A minibinder for an EthD domain-containing protein

The surface this binder covers, on an EthD domain-containing protein from Pleosporales, combines two loops, a short stretch of strand and a helical flank rich in charged side chains.

Target sequence: MSSTSKIAAVVAYPSQHPESGAKLTFDMDYYLASHMPMIERAWGPYGLKSWSINTFADPSPLTGTTPPYLVQTTCYFDSVDNLKIALEKGSEQTKPDVEKFSNVFPVIWVGEVGSSNVLVGPDEGTAQA

Starting binder, 63 residues in three helices: SLEEEATRLFNEKLAAYIRAHGGSPDAAELVRSLKYNFRQQLEAAKRNGLTEESVRLIIRILF

In silico complex, binder last:
């Protein structure tokens, strides 16, 4: 299964601020109930197609260490130009809201959405395999 | 210079942020976060050559 969106804006909240050492405090309930709907309203008109959120276990079950980020939201757009317009037109509404759920501002990176696949086990593949 | 312009715009936006949000419980940490993020974005953009567009986008990413 491949994505039709070509651009991922990755928004990541650090587990510990790299300069001050402050540990992240993050209100996920507010984020999901209030902030993400605000993002949809602010960026939707300018090309936001979908989003997903990952949370990272602390400590990591693989290494026992604290991951560098605890919350990562990926916002998907069809192009960098759409993302630029959304940032230009929509961020004034959304940035002041960050203090309602986080004690640090996130970092943002932009990537191209590559290939993807959903692996289907023997019993799960009867419909589409 | 574009670096001086970016710094001026950042300080202007930061001052506005502090006026609106400086009383919040996490305001000091959020301000440090903005300053750190600005430094990182500016230095990354300088490696590729600053443009008026990159300066504008740096400010939009932060604010």
């Amino acid at each position: 299964m491949s994505s039709t969106s070509k651009i991922a804006a990755v928004v990541a909240y650090p587990s510990q601020h790299p300069e001050s050492g402050a540990k992240l405090t993050f209100d996920m309930d507010y984020y999901l109930a209030s902030h993400m709907p605000m993002i949809e309203r602010a960026w939707g008109p300018y090309g936001l197609k979908s989003w997903s959120i990952n949370t990272f276990a602390d400590p990591s079950p693989l290494t026992g260490t604290t991951p560098p980020y605890l919350v990562q939201t990926t916002c998907y757009f069809d192009s960098v130009d759409n993302l630029k317009i959304a940032l230009e037109k929509g961020s004034e509404q959304t940035k002041p809201d960050v203090e309602k759920f986080s004690n640090v501002f996130p970092v943002i990176w932009v990537g191209e959405v590559g290939s993807s696949n959903v692996l289907v086990g023997p019993d799960e593949g009867t419909a589409q395999a | 210079s574009l670096e001086e312009e970016a710094t001026r715009l950042f300080n202007e936006k930061l001052a506005a942020y502090i006026r609106a949000h400086g009383g919040s419980p996490d305001a000091a940490e959020l301000v440090r976060s903005l300053k750190y993020n600005f430094r990182q974005q500016l230095e990354a953009a300088k490696r590729n050559g600053l443009t008026e567009e990159s300066v504008r986008l740096i400010i939009r990413i932060l604010f």

At the outset, the binder's second helix lies against the target loops around Glu19 and Phe105. Its first helix reaches target Glu99, and its third pairs charges with target Lys84 and Glu88. All structures and binding effects here come from computation, not measurement. Each design makes one or more swaps in the best binder so far, called the working design.

1. The predicted verdict on tyrosine in place of Leu30, phenylalanine in place of Asn37 and asparagine in place of Arg60 is reduced binding. Leu30 ordinarily nestles against target Glu99 and Asn103 through Phe105, Asn37 hydrogen-bonds to the backbone of target Pro106, and Arg60 pairs with target Glu88. The variant has no reliable pose, and the three effects cannot be separated.

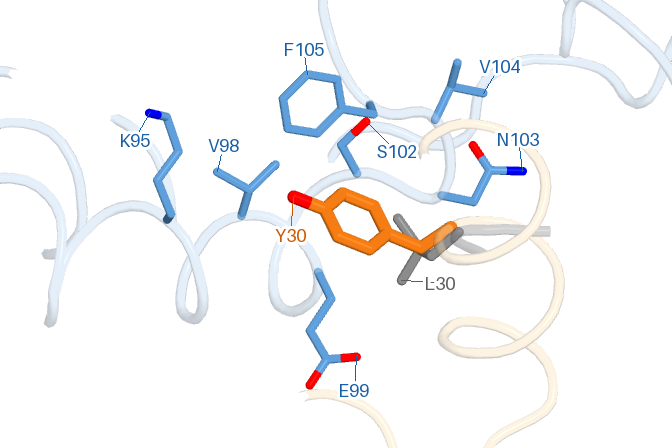
Tyrosine in place of Leu30 near target Glu99 and Phe105, with the old side chain gray, the new one orange and target residues blue. Each close-up shows one of several predicted models, with close polar atoms joined by dashes; the description keeps to bonds found in a majority of the models.

2. With methionine in place of Leu57, the modelled complex seems more tightly bound. Both side chains rest on target Lys84 from the third helix, while binder Ser33 loses its packing against target Phe105. Flexible methionine may fit the lysine's hydrocarbon stem better, though the contacts show no clear cause. This becomes the working design.

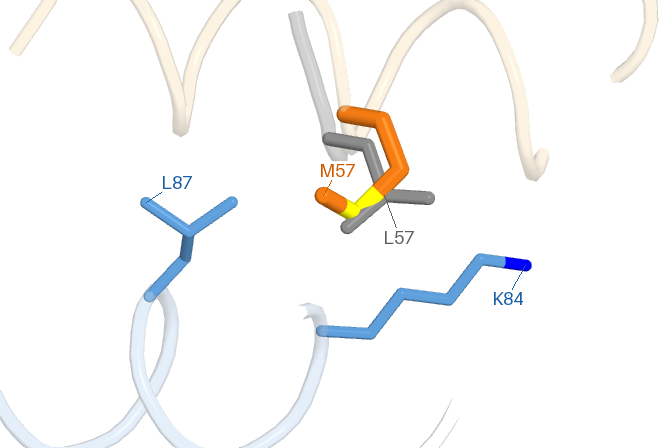
Methionine in place of Leu57, beside target Lys84 and Leu87.

3. The computed effect of asparagine in place of Asp26 on binding is negative. The neutral amide, early in the second helix, still touches target Asn103 and adds a hydrogen bond to the backbone of target Ser102, while binder Ser33 regains its packing on target Phe105. These gains do not explain the decline, and the swap is set aside.

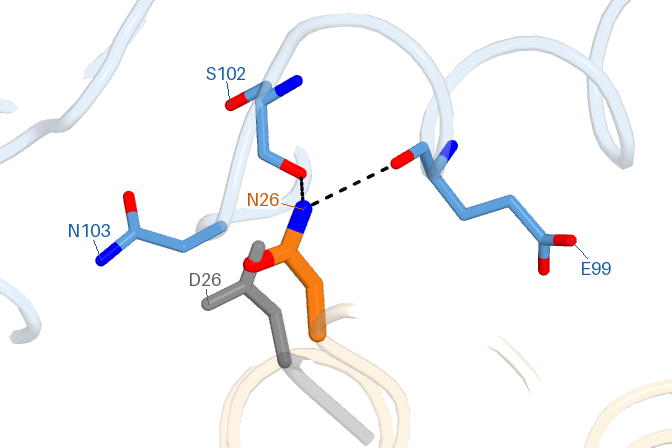
Asparagine in place of Asp26, with target Glu99, Ser102 and Asn103.

4. For this binder, leucine in place of Glu29, tyrosine in place of Ser33 and phenylalanine in place of Met57 are predicted to hinder binding greatly. No dependable pose emerges. Leucine cannot reproduce Glu29's hydrogen bond to target Ser20, and tyrosine may crowd the spot where small Ser33 bonds to the backbone of target Phe105.

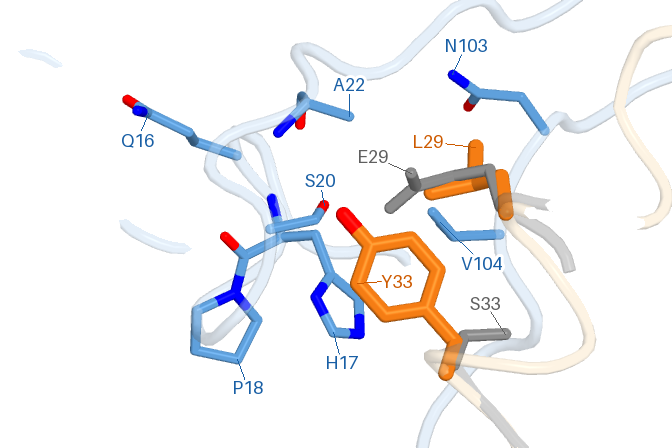
Tyrosine in place of Ser33 and leucine in place of Glu29, overlaid on the earlier pose near target Ser20 and Val104.

5. Carrying isoleucine in place of Leu30, the binder is predicted to be greatly impaired in binding relative to the working design. Leucine fits against target Glu99, Asn103, Val104 and Phe105, whereas the variant cannot be placed with confidence. The two side chains are isomers, so shape probably matters here beyond hydrophobicity.

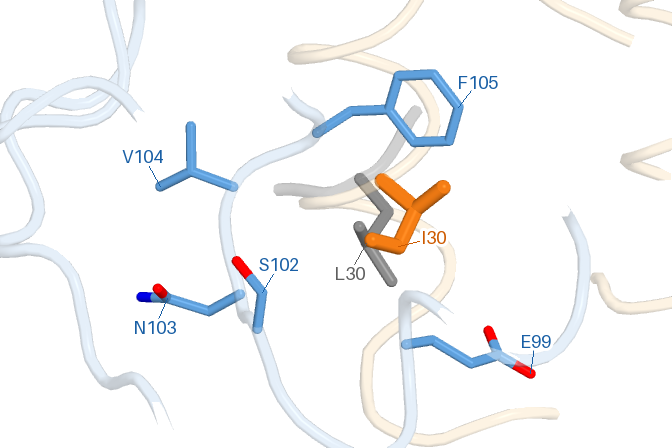
Isoleucine in place of Leu30, among target Glu99, Asn103, Val104 and Phe105.

6. The computed verdict on alanine in place of Glu29 is sharply reduced binding. Glutamate bonds to target Ser20 and leans on target Ala22. A methyl group offers neither that reach nor that polarity, which may be why the binder's placement becomes uncertain.

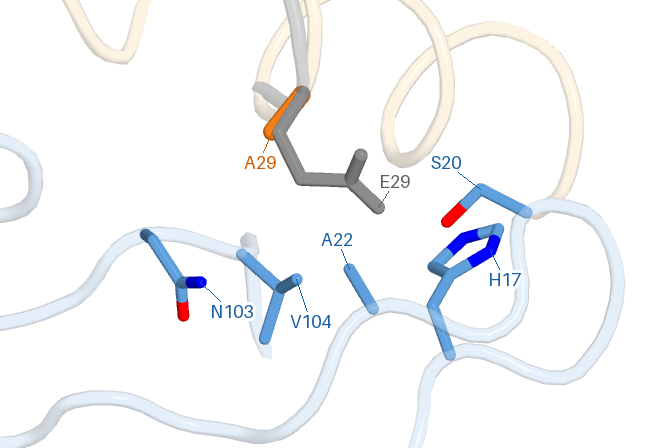
Alanine in place of Glu29, overlaid on the earlier pose near target Ser20 and Ala22.

7. With histidine in place of Tyr36, the modelled complex seems more loosely bound. Tyrosine spreads from the second helix across target His17, Pro18 and Glu19. A smaller, more polar ring may cover that loop less well, though there is no trustworthy pose to confirm it.

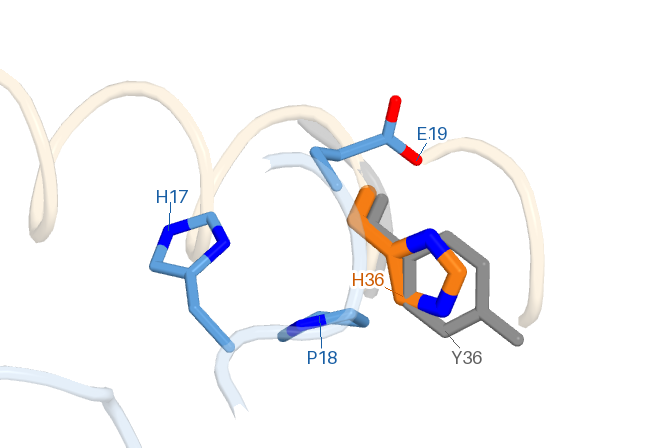
Histidine in place of Tyr36, beside target His17, Pro18 and Glu19.

8. The predicted effect of phenylalanine in place of Glu29 on binding is strongly negative. The ring cannot keep the hydrogen bond to target Ser20, and the pose is unresolved. Since small and large nonpolar replacements both fare badly, the missing carboxylate is a likelier cause than size.

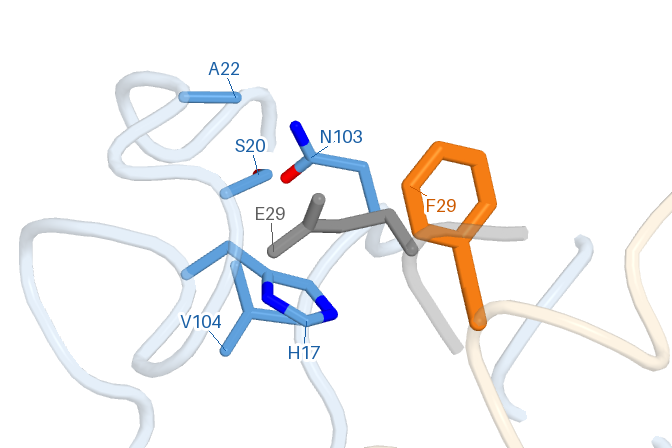
Phenylalanine in place of Glu29, near target Ser20, Ala22 and Asn103.

9. For this binder, aspartate in place of His21, lysine in place of Ser33 and aspartate in place of Asn37 are expected to hinder binding severely. The original residues hydrogen-bond, respectively, to target Glu99 and the backbones of target Phe105 and Pro106. The new contacts are uncertain, but aspartate could repel Glu99 and cannot donate a hydrogen bond to a backbone carbonyl.

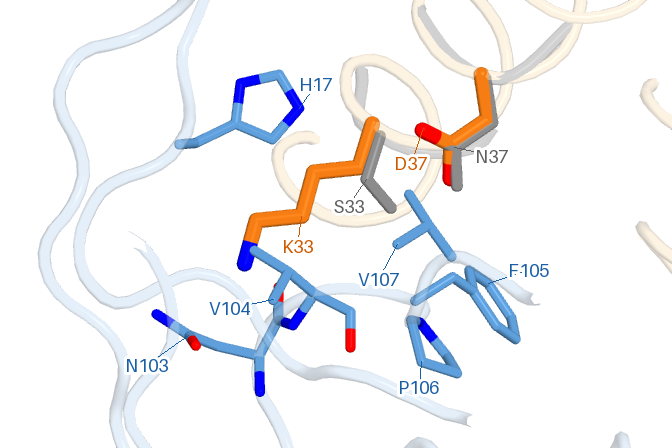
Lysine in place of Ser33 and aspartate in place of Asn37, overlaid on the earlier pose near target Phe105 and Pro106.

10. Carrying alanine in place of Arg32, the binder is impaired in predicted binding compared with the working design. Arginine only grazes target His17, Glu19 and Ser20, and alanine brushes His17 alone, while binder Ser33 regains packing on target Phe105. Such faint changes offer little explanation, and Arg32 is kept.

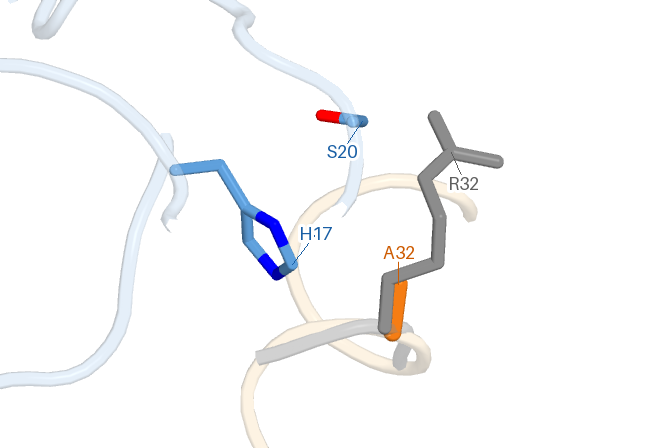
Alanine in place of Arg32, near target His17 and Ser20.

11. The predicted verdict on lysine in place of Tyr36, valine in place of Arg60 and leucine in place of Phe63 is greatly reduced binding. The swaps remove the ring lying over target Pro18 and a salt bridge to target Glu88, whereas terminal Phe63 only skims target Ser91 and Lys95. The first two losses look costlier, but no swap is isolated and no firm pose results.

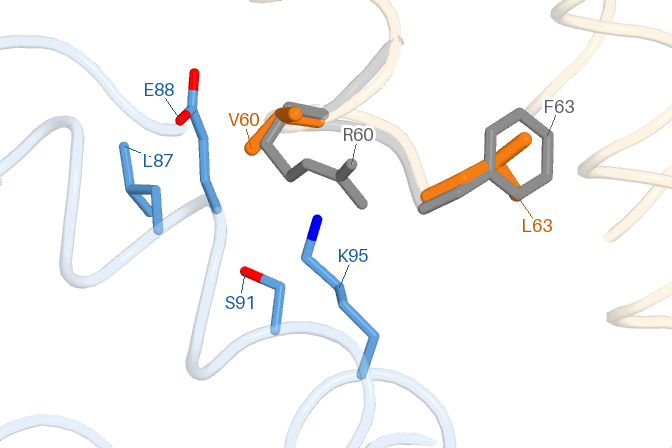
Valine in place of Arg60 and leucine in place of Phe63, with target Leu87, Glu88, Ser91 and Lys95.

12. With proline in place of Arg39, the modelled complex seems far more loosely bound. Proline cannot form arginine's salt bridge to target Glu19 and, lacking a backbone amide hydrogen, may also distort the second helix. The binder finds no convincing position.

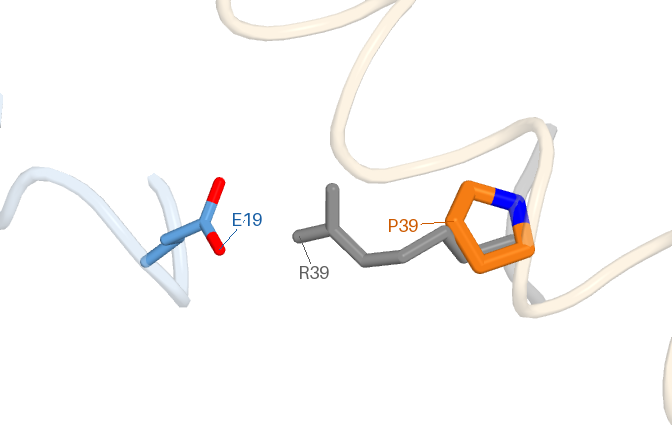
Proline in place of Arg39, overlaid on the earlier pose beside target Glu19.

13. The computed effect on binding of isoleucine in place of Asp26, methionine in place of Leu30 and methionine in place of Leu62 is negative. Asp26 and Leu30 both lie against target Asn103, while Leu62 hardly reaches target Lys95. Disturbing Leu30's fit is a plausible cause, but the uncertain pose leaves this open.

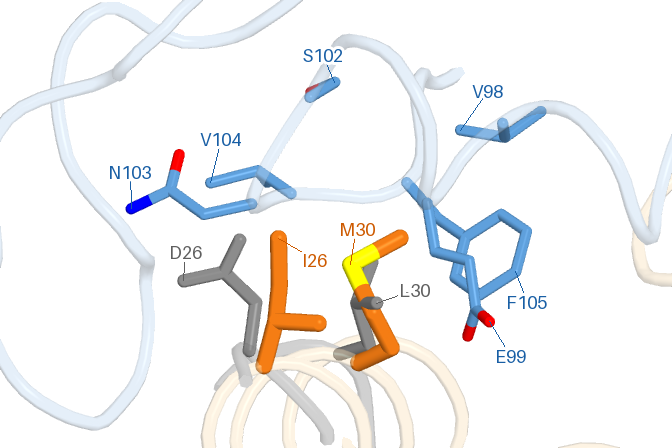
Methionine in place of Leu30 and isoleucine in place of Asp26, near target Glu99, Asn103 and Phe105.

14. For this binder, asparagine in place of Asp26, glycine in place of Ala27 and lysine in place of Leu34 are predicted to help binding greatly. Asn26 bonds to the backbone of target Glu99 and touches target Ser102 as well as Asn103. Position 27 still makes no steady contact, and Lys34, like leucine, lies on target Phe105.

Elsewhere, binder Glu29, Leu30 and Ser33 gain packing on target Asn103, Val98 and Phe105, respectively. Binder Tyr17 and Ser33 lose packing on target Phe105 and Val104, and binder Ile61 loses its backbone bond to target Lys95. Since Asn26 alone is unfavorable in design 3, one or both companion swaps must matter, perhaps by letting the helix settle differently. All three enter the working design.

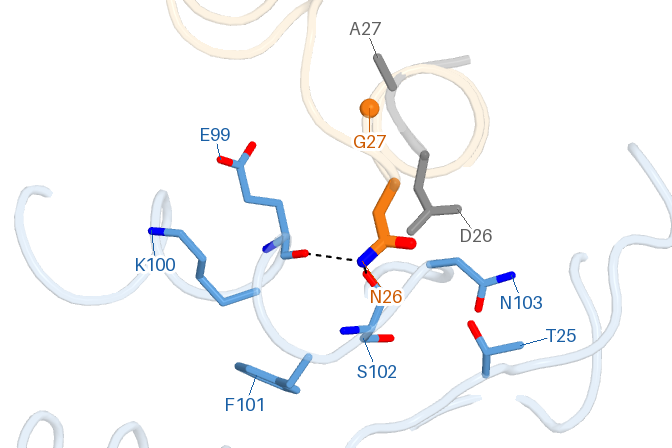
Asparagine in place of Asp26 and glycine in place of Ala27, near target Glu99, Ser102 and Asn103.

15. Carrying valine in place of Tyr36, aspartate in place of Asn37 and arginine in place of Glu53, the binder is predicted to bind far less well than the working design. Val36 touches target Pro18 but no longer Glu19, and Asp37 loses the bond to target Pro106. Arg53 puts a like charge beside target Lys84, where glutamate made a salt bridge. Target Glu19 trades binder Arg39 for Arg32, and new contacts from binder Glu29 and Ser33 apparently fail to compensate.

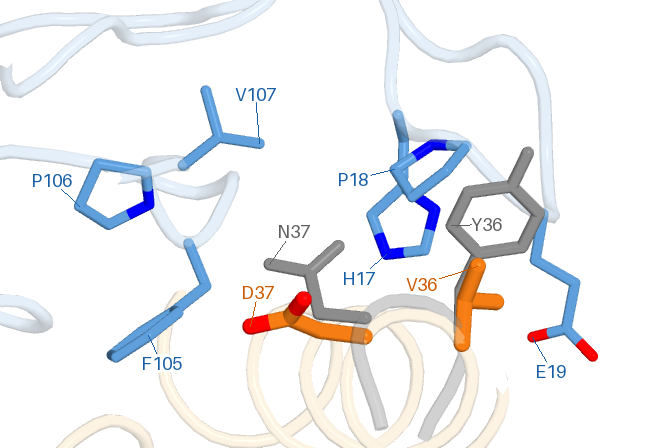
Valine in place of Tyr36 and aspartate in place of Asn37, with target Pro18, Glu19, Phe105 and Pro106.

16. The computed verdict on proline in place of Arg39, now in the updated working design, is much reduced binding. Once more the salt bridge to target Glu19 is forfeited and the pose is doubtful. Lost charge and helix strain remain equally possible reasons.

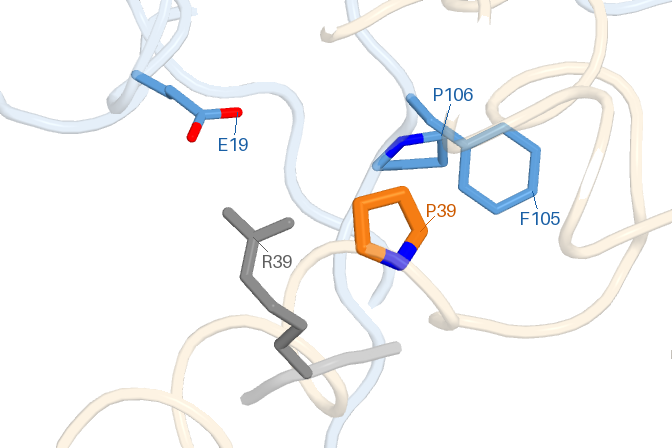
Proline in place of Arg39, overlaid on the earlier pose with target Glu19, Phe105 and Pro106.

17. With methionine in place of Ser24, the modelled complex seems much more loosely bound. Serine, in the loop before the second helix, hydrogen-bonds to target Glu99, whereas methionine merely rests against it. Binder Tyr17 gains a bond to that glutamate, but this seems a poor substitute for the small loop hydroxyl.

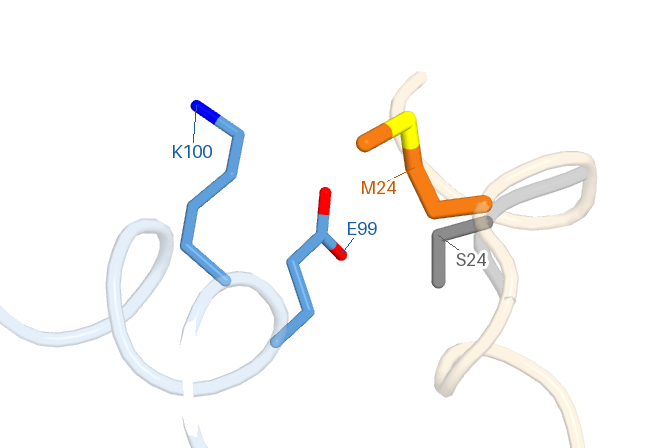
Methionine in place of Ser24, beside target Glu99 and Lys100.

18. The predicted effect of alanine in place of Arg32 on binding, in the present working design, is positive. Here arginine lies against target His17 and shares a backbone hydrogen bond with it, while alanine touches target Glu19 instead. Binder Ser33 gains packing on target His17 and Pro18, and binder Glu29 bonds to target Asn103. The contrast with design 10 suggests that the shorter side chain allows a closer fit only after the swaps of design 14. Ala32 is kept.

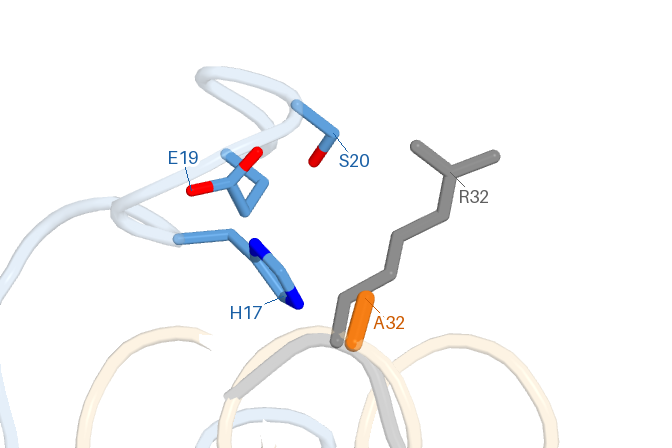
Alanine in place of Arg32, with target His17, Glu19 and Ser20.

Design 18 is the best overall, carrying Asn26, Gly27, Ala32, Lys34 and Met57. It is predicted to bind far better than the starting binder, through a confidently modelled interface.

Final sequence: SLEEEATRLFNEKLAAYIRAHGGSPNGAELVASKKYNFRQQLEAAKRNGLTEESVRMIIRILF

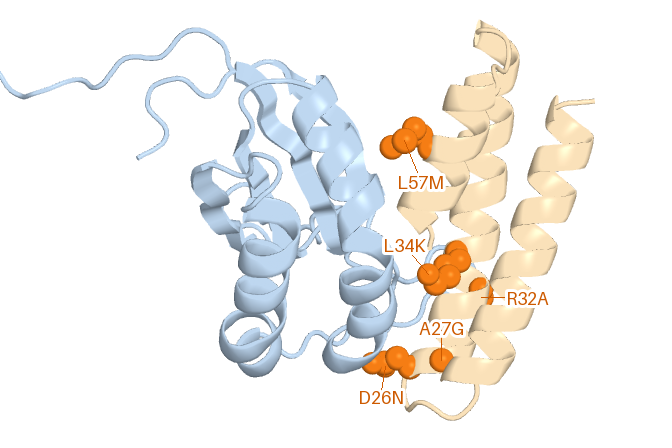
The whole final complex, with the target pale blue, the binder pale orange and side chains that differ from the start as orange spheres.

The predictions favor a binder whose second helix fits closely against both target loops. Leucine at binder position 30 suits the patch formed by target Val98, Glu99 and Asn103 through Phe105, and tyrosine at 36 covers target Pro18. Compact polar residues supply hydrogen bonds: binder Ser24 to target Glu99, and binder Ser33 and Asn37 to the target backbone, although those last two are varied only in combinations. Glutamate is preferred at binder position 29 and methionine at 57. Binder Arg39, Glu53 and the Arg56 and Arg60 pair complement target Glu19, Lys84 and Glu88, respectively.

The predictions disfavor nonpolar replacements at binder positions 24 and 29, a differently shaped side chain at 30, a smaller ring at 36, proline at 39 and probably like charges facing each other. They favor Asn26, Gly27 and Lys34 as a set, and Ala32 only once that set is present, so each swap is best judged among the neighbors it will actually have.